The target is the mitomycin resistance protein McrB from Streptomyces lavendulae.

Target sequence: MTSSDGSDLTTLVNVGRSVARYFERIGITEIAQLRDRDPVELYERMSAAFGQRLDPCLLDTVMSAVDQAEGLPARPWWHYTPERKRLLAGEGHDRAGGTAGEGTA

Starting nanobody, numbered sequentially along the chain: EVQLVESGGGVVQPGGSLRLSCAASGFTYSVRLSAWYRQAAGIERELIASISRSDGAIYVDSVKGRFTISRDNSENTMYLQMNSLRAEDTGLYYCARVLFLGEFLLYWGQGTLVTVSS

Modelled complex:
């Protein structure tokens, strides 16, 4: 276990081990690295790292993570779904918008 | 038709430096993300550095502080400056670009070989 001093990404609400691995694949291992980042561009980097478009609901969790790193209140990830749909529709990313956001995937 | 062509690879001693170039042509849309990947023998290709217009560069820990990604917007060329090279940096280096045109589109070059040997 490599956590230290609350810099571990998994201390963020909505960020479990699987979400942390997406961040790690693009070179983000510490909370401070999330500051001033554009969550859509982080999601795009994650998709590039895996060679395929990732589940758009991942962007909800990335938006939450960036907000928390900037000192904003922790919110459930589904709070971000309406804004994520707007962001991806504006960039031509959204093919079928988020359905039932239980996080079962 | 889109093309990405890497160049600048070669053989170098540990501690040495190389500068890789990636020439892009045929891209008619704004590119959201440009990146460098490397593939060592027997290992999956891995992203090592990425750059966007608004969010700047991000590097994986194994290259951070030693490699620098940059671009020359007027010539559609991206670079990877590699300093303090180590044997484990040996591999095939690919440049890539990501577009979103209603779907995810990832384009790769052919790769340029970097060999770090004593």
């Amino acid at each position: 276990m490599t956590s230290s001093d609350g810099s571990d990404l998994t201390t963020l609400v909505n960020v479990g081990r699987s979400v942390a691995r997406y961040f790690e694949r693009i070179g983000i291992t510490e909370i401070a690295q999330l500051r001033d980042r554009d969550p859509v561009e982080l999601y795009e980097r994650m998709s590039a790292a895996f060679g395929q478009r990732l589940d758009p609901c991942l962007l909800d969790t990335v938006m939450s993570a960036v907000d928390q790193a900037e000192g904003l209140p922790a919110r459930p990830w589904w709070h971000y779904t309406p804004e994520r749909k707007r962001l991806l529709a504006g960039e031509g990313h959204d093919r079928a918008g988020g359905t039932a956001g239980e996080g079962t995937a | 038709e889109v093309q990405l062509v890497e160049s600048g690879g070669g053989v170098v001693q540990p501690g040495g430096s190389l500068r890789l170039s990636c020439a892009a042509s045929g891209f008619t849309y704004s590119v959201r993300l440009s990146a460098w990947y490397r593939q060592a023998a027997g290992i999956e290709r891995e992203l090592i550095a990425s750059i966007s217009r608004s969010d700047g560069a991000i590097y994986v820990d194994s290259v951070k502080g030693r490699f620098t990604i940059s671009r020359d917007n007027s010539e559609n060329t991206m670079y990877l400056q590699m300093n303090s090279l180590r044997a484990e940096d040996t591999g095939l280096y690919y440049c890539a670009r990501v577009l979103f045109l209603g779907e995810f589109l990832l384009y790769w070059g052919q790769g340029t070989l970097v060999t770090v040997s004593s």

All structures and effects on binding here are computed, not measured, and may be mistaken.

The first step mutates valine 98 to tyrosine in the binder's CDR3, and computed binding goes down. Val98 only grazes the target's helical Ala48, whereas the tyrosine rests against it. However, the binder's Arg32 and Phe100 stop packing against target Glu44, and its Ser52 against target Glu41. The ring may be too bulky to fit without disturbing its surroundings. The starting design remains the reference, the best design so far, on which each step builds and against which it is judged.

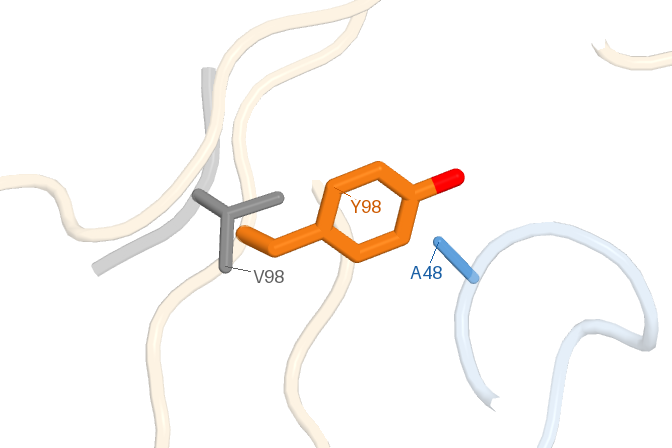
Valine 98 to tyrosine beside target Ala48, with the old side chain gray, the new one orange and the target blue. Each close-up shows one of several predicted models, with close polar atoms joined by dashes; some don't hold up in repeat predictions, and the text doesn't count them.

Serine 52 to histidine, in CDR2, is predicted to weaken binding greatly. The serine sits against the target's helical Glu41 and hydrogen-bonds to it. With histidine, the binder cannot be placed reliably, so its new contacts are unknown. A plausible reading is that a small hydroxyl fits here and an imidazole ring does not. Ser52 stays.

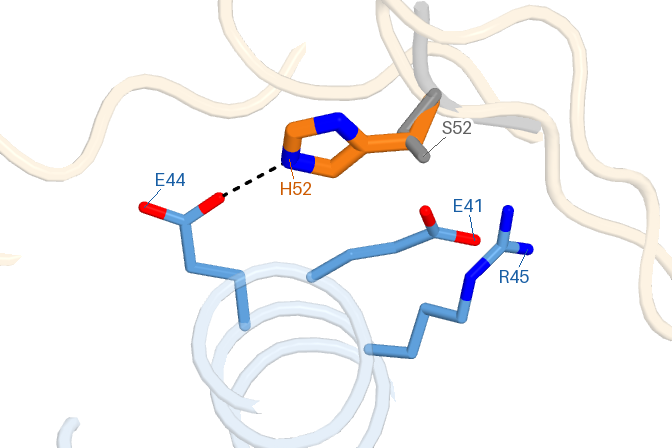
Serine 52 to histidine near target Glu41, Glu44 and Arg45, with the old binder overlaid on the new pose.

Changing alanine 57 to glutamate and tyrosine 59 to methionine, both in CDR2, leaves computed binding about level. Position 57 hydrogen-bonds to target Arg37 through its backbone, which either residue can do. Methionine, like tyrosine, only brushes the target's Ile26 and Gly27. Neither side chain seems to matter much, and the pair is not kept.

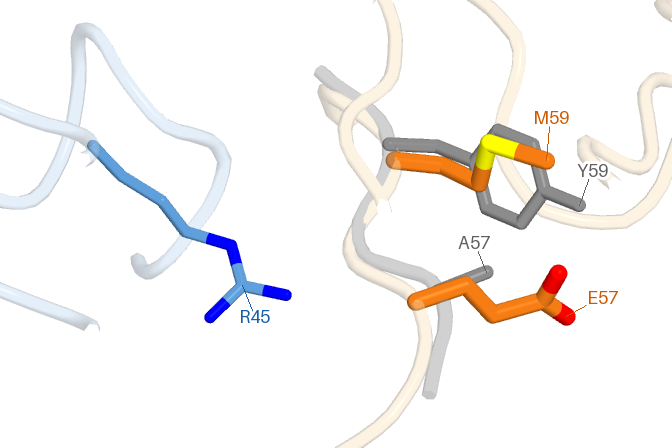
Alanine 57 to glutamate and tyrosine 59 to methionine, shown with target Arg45.

With phenylalanine 104 to serine in CDR3, computed binding goes down sharply. The ring lies across the target's Ser47, Ala48, Gly51, Gln52 and Arg53, where a helix runs into a loop. With serine the binder shifts, and this position instead meets Gly103 and Thr104 in the target's tail. A hydrogen bond to the backbone there is apparently a poor substitute for broad aromatic packing, and the mutation is dropped.

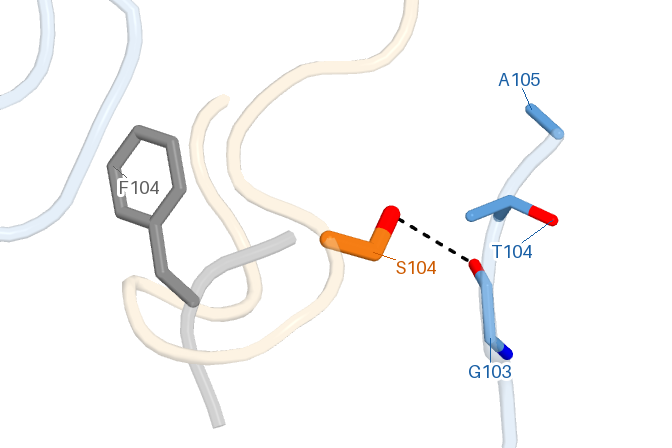
Phenylalanine 104 to serine with target Gly103, Thr104 and Ala105, the old binder superposed on the new pose.

Aspartate 55 to glycine, in CDR2, makes little difference to computed binding. The aspartate looks important: it forms salt bridges with the target's Arg37 and Arg45 and hydrogen-bonds to the backbone of its Asp38. Glycine keeps no stable contact. But the aspartate also sits near target Glu41, so relief from that repulsion may offset the losses. The reference is unchanged.

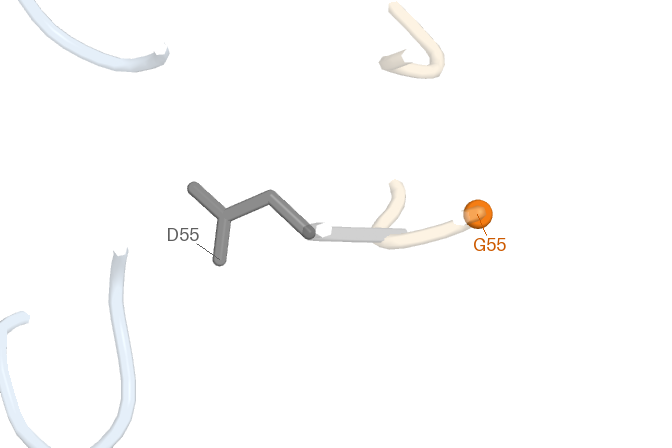
Aspartate 55 to glycine, with the old binder overlaid on the new pose and no target residue near enough to draw.

At the same position, aspartate 55 to tryptophan is predicted to weaken binding severely. The indole lies against the target's Asp36, Arg37, Asp38 and Glu41, but the aspartate's salt bridges disappear, as does the hydrogen bond from binder Ser52 to Glu41. Since glycine is tolerated, added bulk is a likelier cause than lost charge. Asp55 is retained.

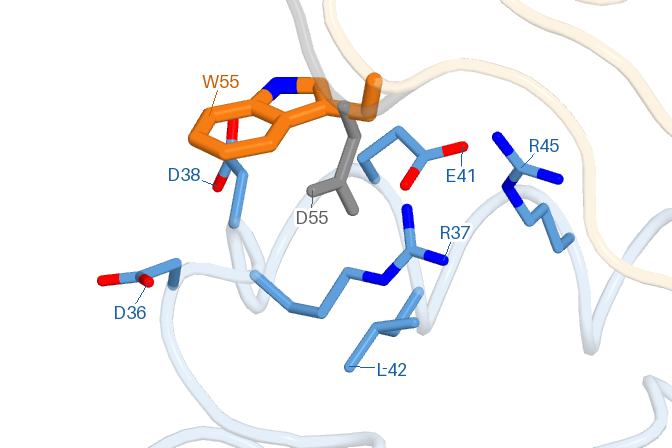
Aspartate 55 to tryptophan among target Asp36, Arg37, Asp38, Glu41 and Arg45.

The next step takes leucine 33 to isoleucine in CDR1, and computed binding holds steady. Leucine leans on the target's helical Arg45, and its isomer reaches Glu44 as well. Meanwhile binder Asp55 gives up some contact with target Arg37 and Asp38. This looks like an even trade, and it is not carried forward.

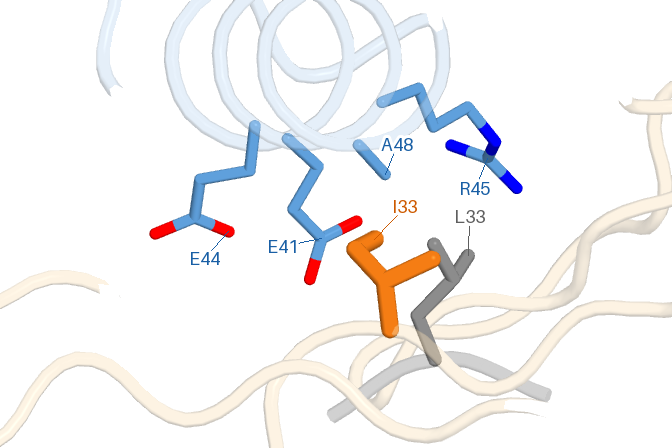
Leucine 33 to isoleucine facing target Glu41, Glu44, Arg45 and Ala48.

When the mutation is valine 98 to isoleucine, computed binding goes up slightly. One extra carbon turns a glancing contact with target Ala48 into real packing, and the backbone of binder Ser50 gains a hydrogen bond to target Arg45. Tyrosine also reaches Ala48 yet fares worse than valine, which suggests room for only a modest increase in size. The Ile98 design becomes the reference.

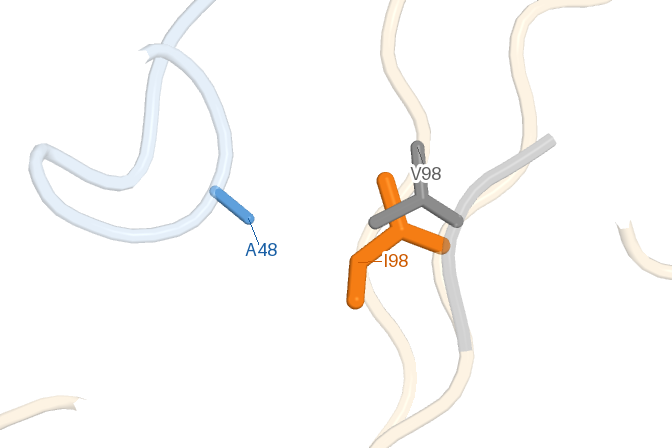
Valine 98 to isoleucine next to target Ala48.

Together, glycine 56 to serine in CDR2 and leucine 101 to serine in CDR3 are predicted to strengthen binding a little. Ser56 keeps the backbone hydrogen bond to target Arg45 and adds a bond to target Arg37, for which a hydroxyl is a suitable acceptor. Position 101 loses only a faint contact with target Gly92. The new bond could explain the gain, but neither mutation is tested alone. Both join the reference.

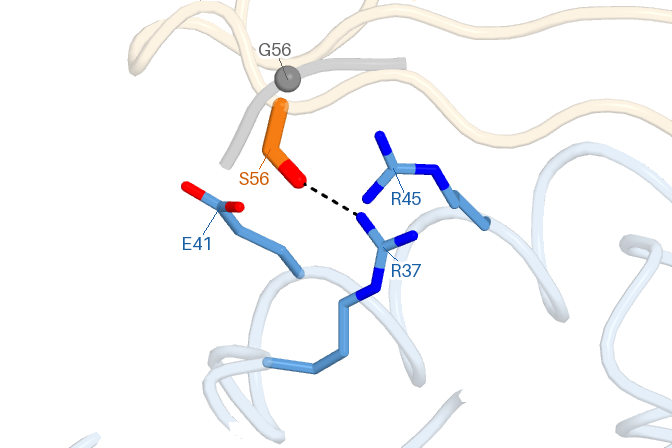
Glycine 56 to serine with target Arg37, Glu41 and Arg45.

One step combines serine 30 to proline, serine 54 to lysine, leucine 99 to isoleucine and leucine 106 to isoleucine, and computed binding goes up. In CDR2, position 54 exchanges a hydrogen bond to target Glu41 for a salt bridge with target Asp38, bringing positive charge to an acidic patch. Positions 30 in CDR1 and 99 in CDR3 have no lasting target contact before or after. Ile106 skims target Ala48 and Gly51, where leucine skims only Gly51. The salt bridge is the most visible change, but credit belongs to the set, and all four are kept.

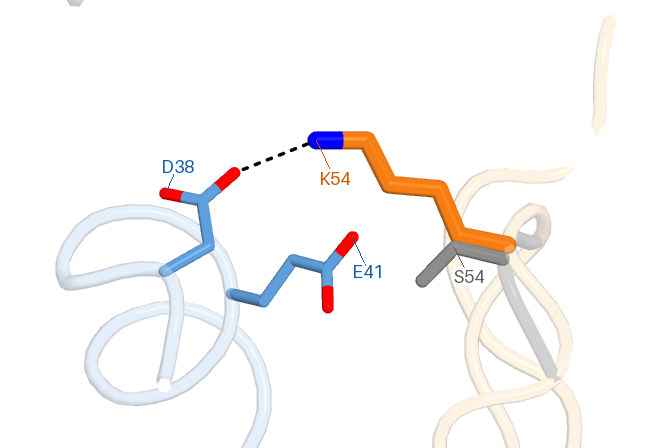
Serine 54 to lysine beside target Asp38 and Glu41.

Pairing leucine 33 to tyrosine with phenylalanine 104 to isoleucine sends computed binding far down. Tyr33 extends beyond target Arg45 to Glu41 and Glu44, hydrogen-bonding to the latter, while binder Arg32 loses its packing against Glu44 and its salt bridge to target Glu91. Ile104 still covers the target's Ser47, Ala48 and Gln52 but not its Gly51 or Arg53. Crowding at 33, the missing ring at 104, or both could be responsible. Neither mutation is adopted.

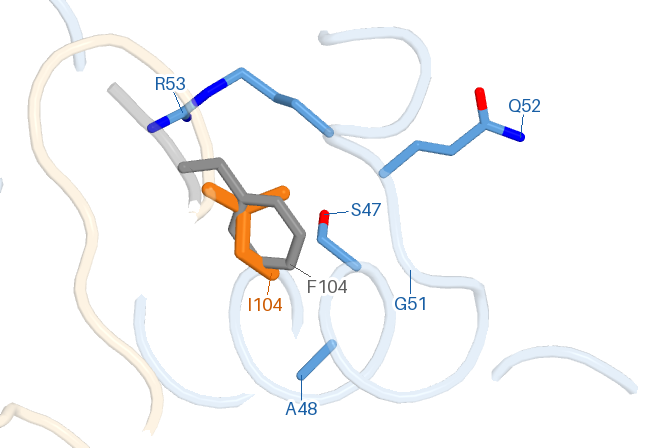
Phenylalanine 104 to isoleucine with target Ser47, Ala48, Gly51, Gln52 and Arg53, the old binder overlaid on the new pose.

Isoleucine 51 to aspartate, in CDR2, is predicted to weaken binding slightly. Both residues make only marginal contact with target Arg45, so the new acid gains no salt bridge. Nearby contacts rearrange: binder Ser52 gains a hydrogen bond to that arginine, while binder Ser56 loses its bond to target Arg37. The hydrophobic side chain may help support the loop, and Ile51 stays.

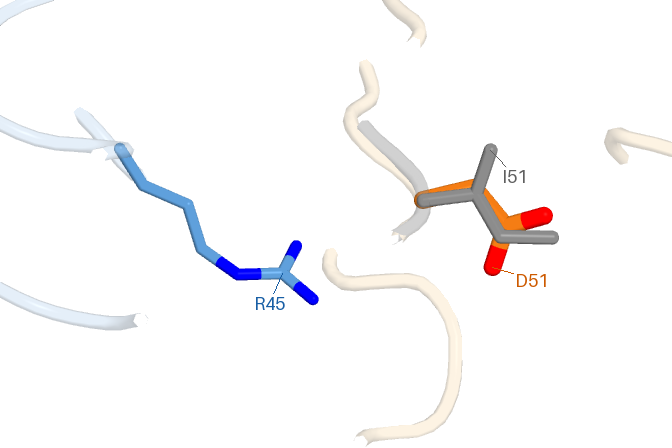
Isoleucine 51 to aspartate near target Arg45.

After glutamate 103 to arginine and leucine 105 to valine in CDR3, computed binding is essentially unchanged. Position 103 hardly reaches target Arg53 with either charge, and position 105 has no consistent partner. Such peripheral placement probably explains why even a charge reversal is tolerated. The reference stands.

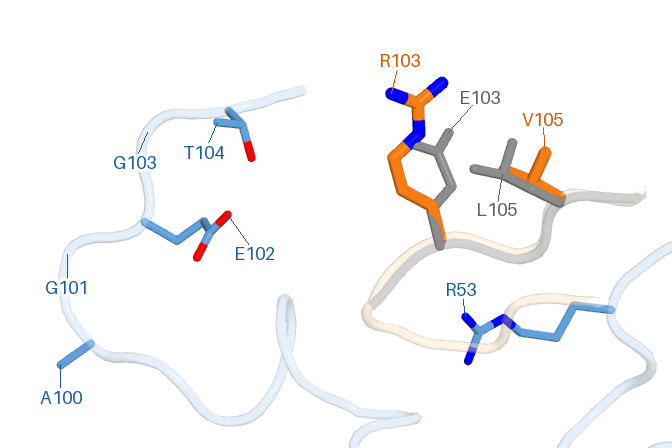
Glutamate 103 to arginine and leucine 105 to valine, with target Arg53 and the target stretch from Ala100 to Thr104.

Leucine 33 to histidine with serine 52 to glutamate is predicted to weaken binding by a wide margin. In the reference these positions meet target Arg45 and Glu41 respectively, but the mutant yields no trustworthy arrangement to compare. Glutamate would put a longer, negative side chain next to Glu41, a likely source of repulsion, though the histidine may also contribute. Both are discarded.

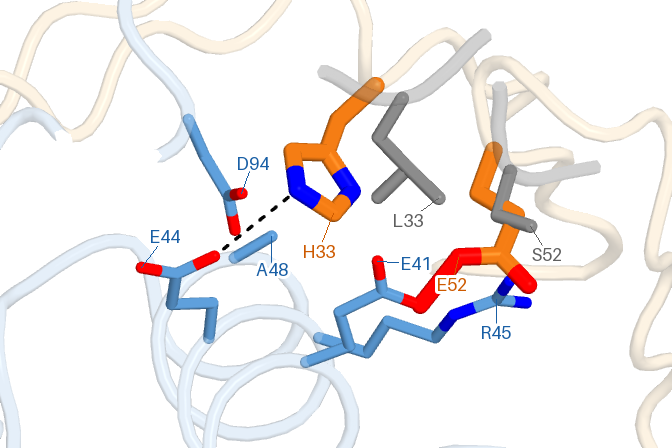
Leucine 33 to histidine and serine 52 to glutamate, with target Glu41, Glu44, Arg45, Ala48 and Asp94.

With tyrosine 29 to glutamate in CDR1 and alanine 57 to isoleucine in CDR2, computed binding edges up. Neither residue at 29 holds on to the target, and Ile57 makes the same backbone hydrogen bond to target Arg37 as alanine. Elsewhere, binder Val60 settles against target Gly27, and binder Ser50 loses its packing against target Arg45. These contacts do not clearly explain the small gain. Both mutations enter the reference.

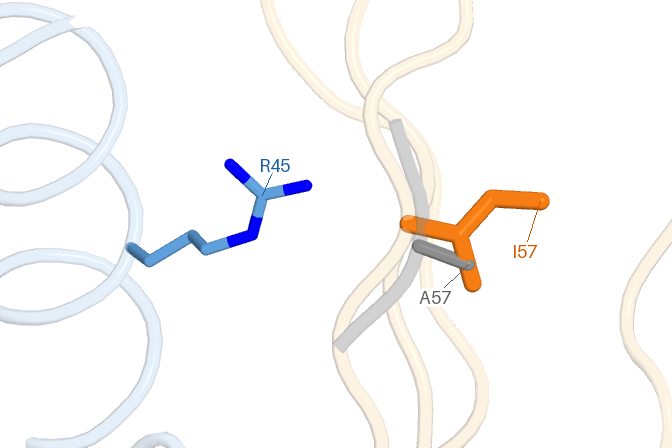
Alanine 57 to isoleucine, shown with target Arg45.

Mutating lysine 54 to arginine and isoleucine 57 to threonine has no clear effect on computed binding. Arginine pairs with both Asp38 and Glu41 of the target, where lysine pairs only with Asp38, and threonine preserves the backbone bond to target Arg37. Binder Arg32 loses its salt bridge to target Glu91, which may cancel any benefit. The pair is set aside.

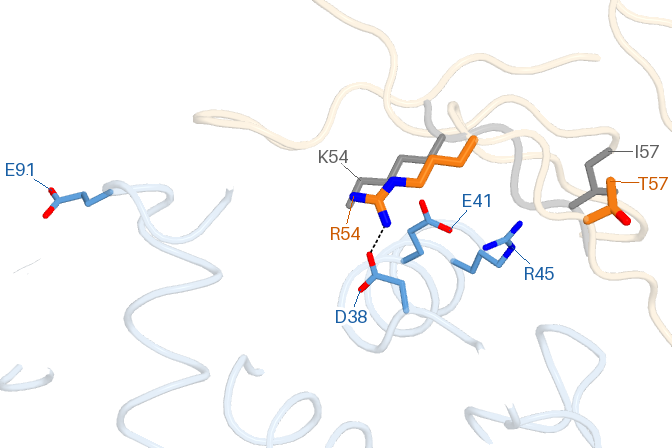
Lysine 54 to arginine and isoleucine 57 to threonine, with target Asp38, Glu41, Arg45 and Glu91.

Lysine 54 to arginine, this time with phenylalanine 104 to tyrosine, leaves computed binding about where it is. Arg54 again bridges to target Asp38 and Glu41. Tyr104 covers the target's Ser47, Gly51, Gln52 and Arg53, as the reference's phenylalanine does, plus Ala48. Keeping the ring seems to preserve this patch, while the extra salt bridge again brings no evident gain. Neither mutation is taken up.

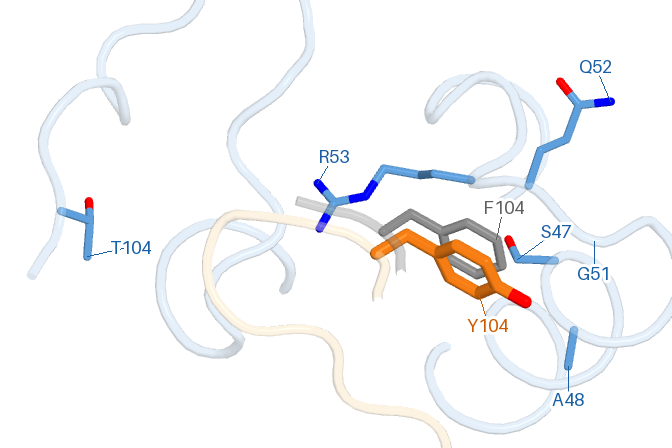
Phenylalanine 104 to tyrosine against target Ser47, Ala48, Gly51, Gln52 and Arg53.

The best design overall is the reference reached with tyrosine 29 to glutamate and alanine 57 to isoleucine, which also carries Pro30, Lys54, Ser56, Ile98, Ile99, Ser101 and Ile106. Its computed binding is far above that of the starting nanobody, and its interface is modelled with confidence.

Final sequence: EVQLVESGGGVVQPGGSLRLSCAASGFTEPVRLSAWYRQAAGIERELIASISRKDSIIYVDSVKGRFTISRDNSENTMYLQMNSLRAEDTGLYYCARIIFSGEFLIYWGQGTLVTVSS

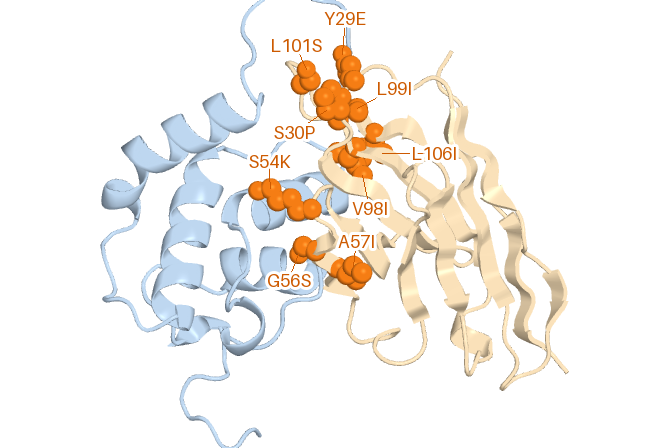
The whole final complex, with the target pale blue, the binder pale orange and side chains that differ from the start as orange spheres.

The predictions favor a binder that covers McrB's helix from Glu41 to Ala49 and the loops at either end. At binder position 104 they favor an aromatic ring, phenylalanine or apparently tyrosine, and at 52 a small hydrogen-bonding serine facing target Glu41. Medium aliphatic side chains suit the helix face: isoleucine at 98 against target Ala48, and leucine or isoleucine at 33 against target Arg45. A positive residue at 54 near target Asp38 and a serine at 56 near target Arg37 both belong to improved designs, though neither is tested in isolation.

Several unmutated binder residues also carry the modelled interface. Arg32 pairs with target Glu44 and Glu91, Ile58 lies against target Gly27, Ile28, Arg37 and Arg45, and Phe100 rests on target Glu44, Ser47 and His93. From the framework, Tyr37 hydrogen-bonds to the backbone of target Ala48, and Leu47 meets target Ile26 and Ala49.

The predictions disfavor large rings at binder positions 52, 55 and 98, serine at 104 and, mildly, aspartate at 51. Rings at 33, glutamate at 52 and isoleucine at 104 are suspect, but appear only in paired mutations. Overall, they favor modest additions that leave neighboring contacts largely intact over bulky ones that touch more of the target.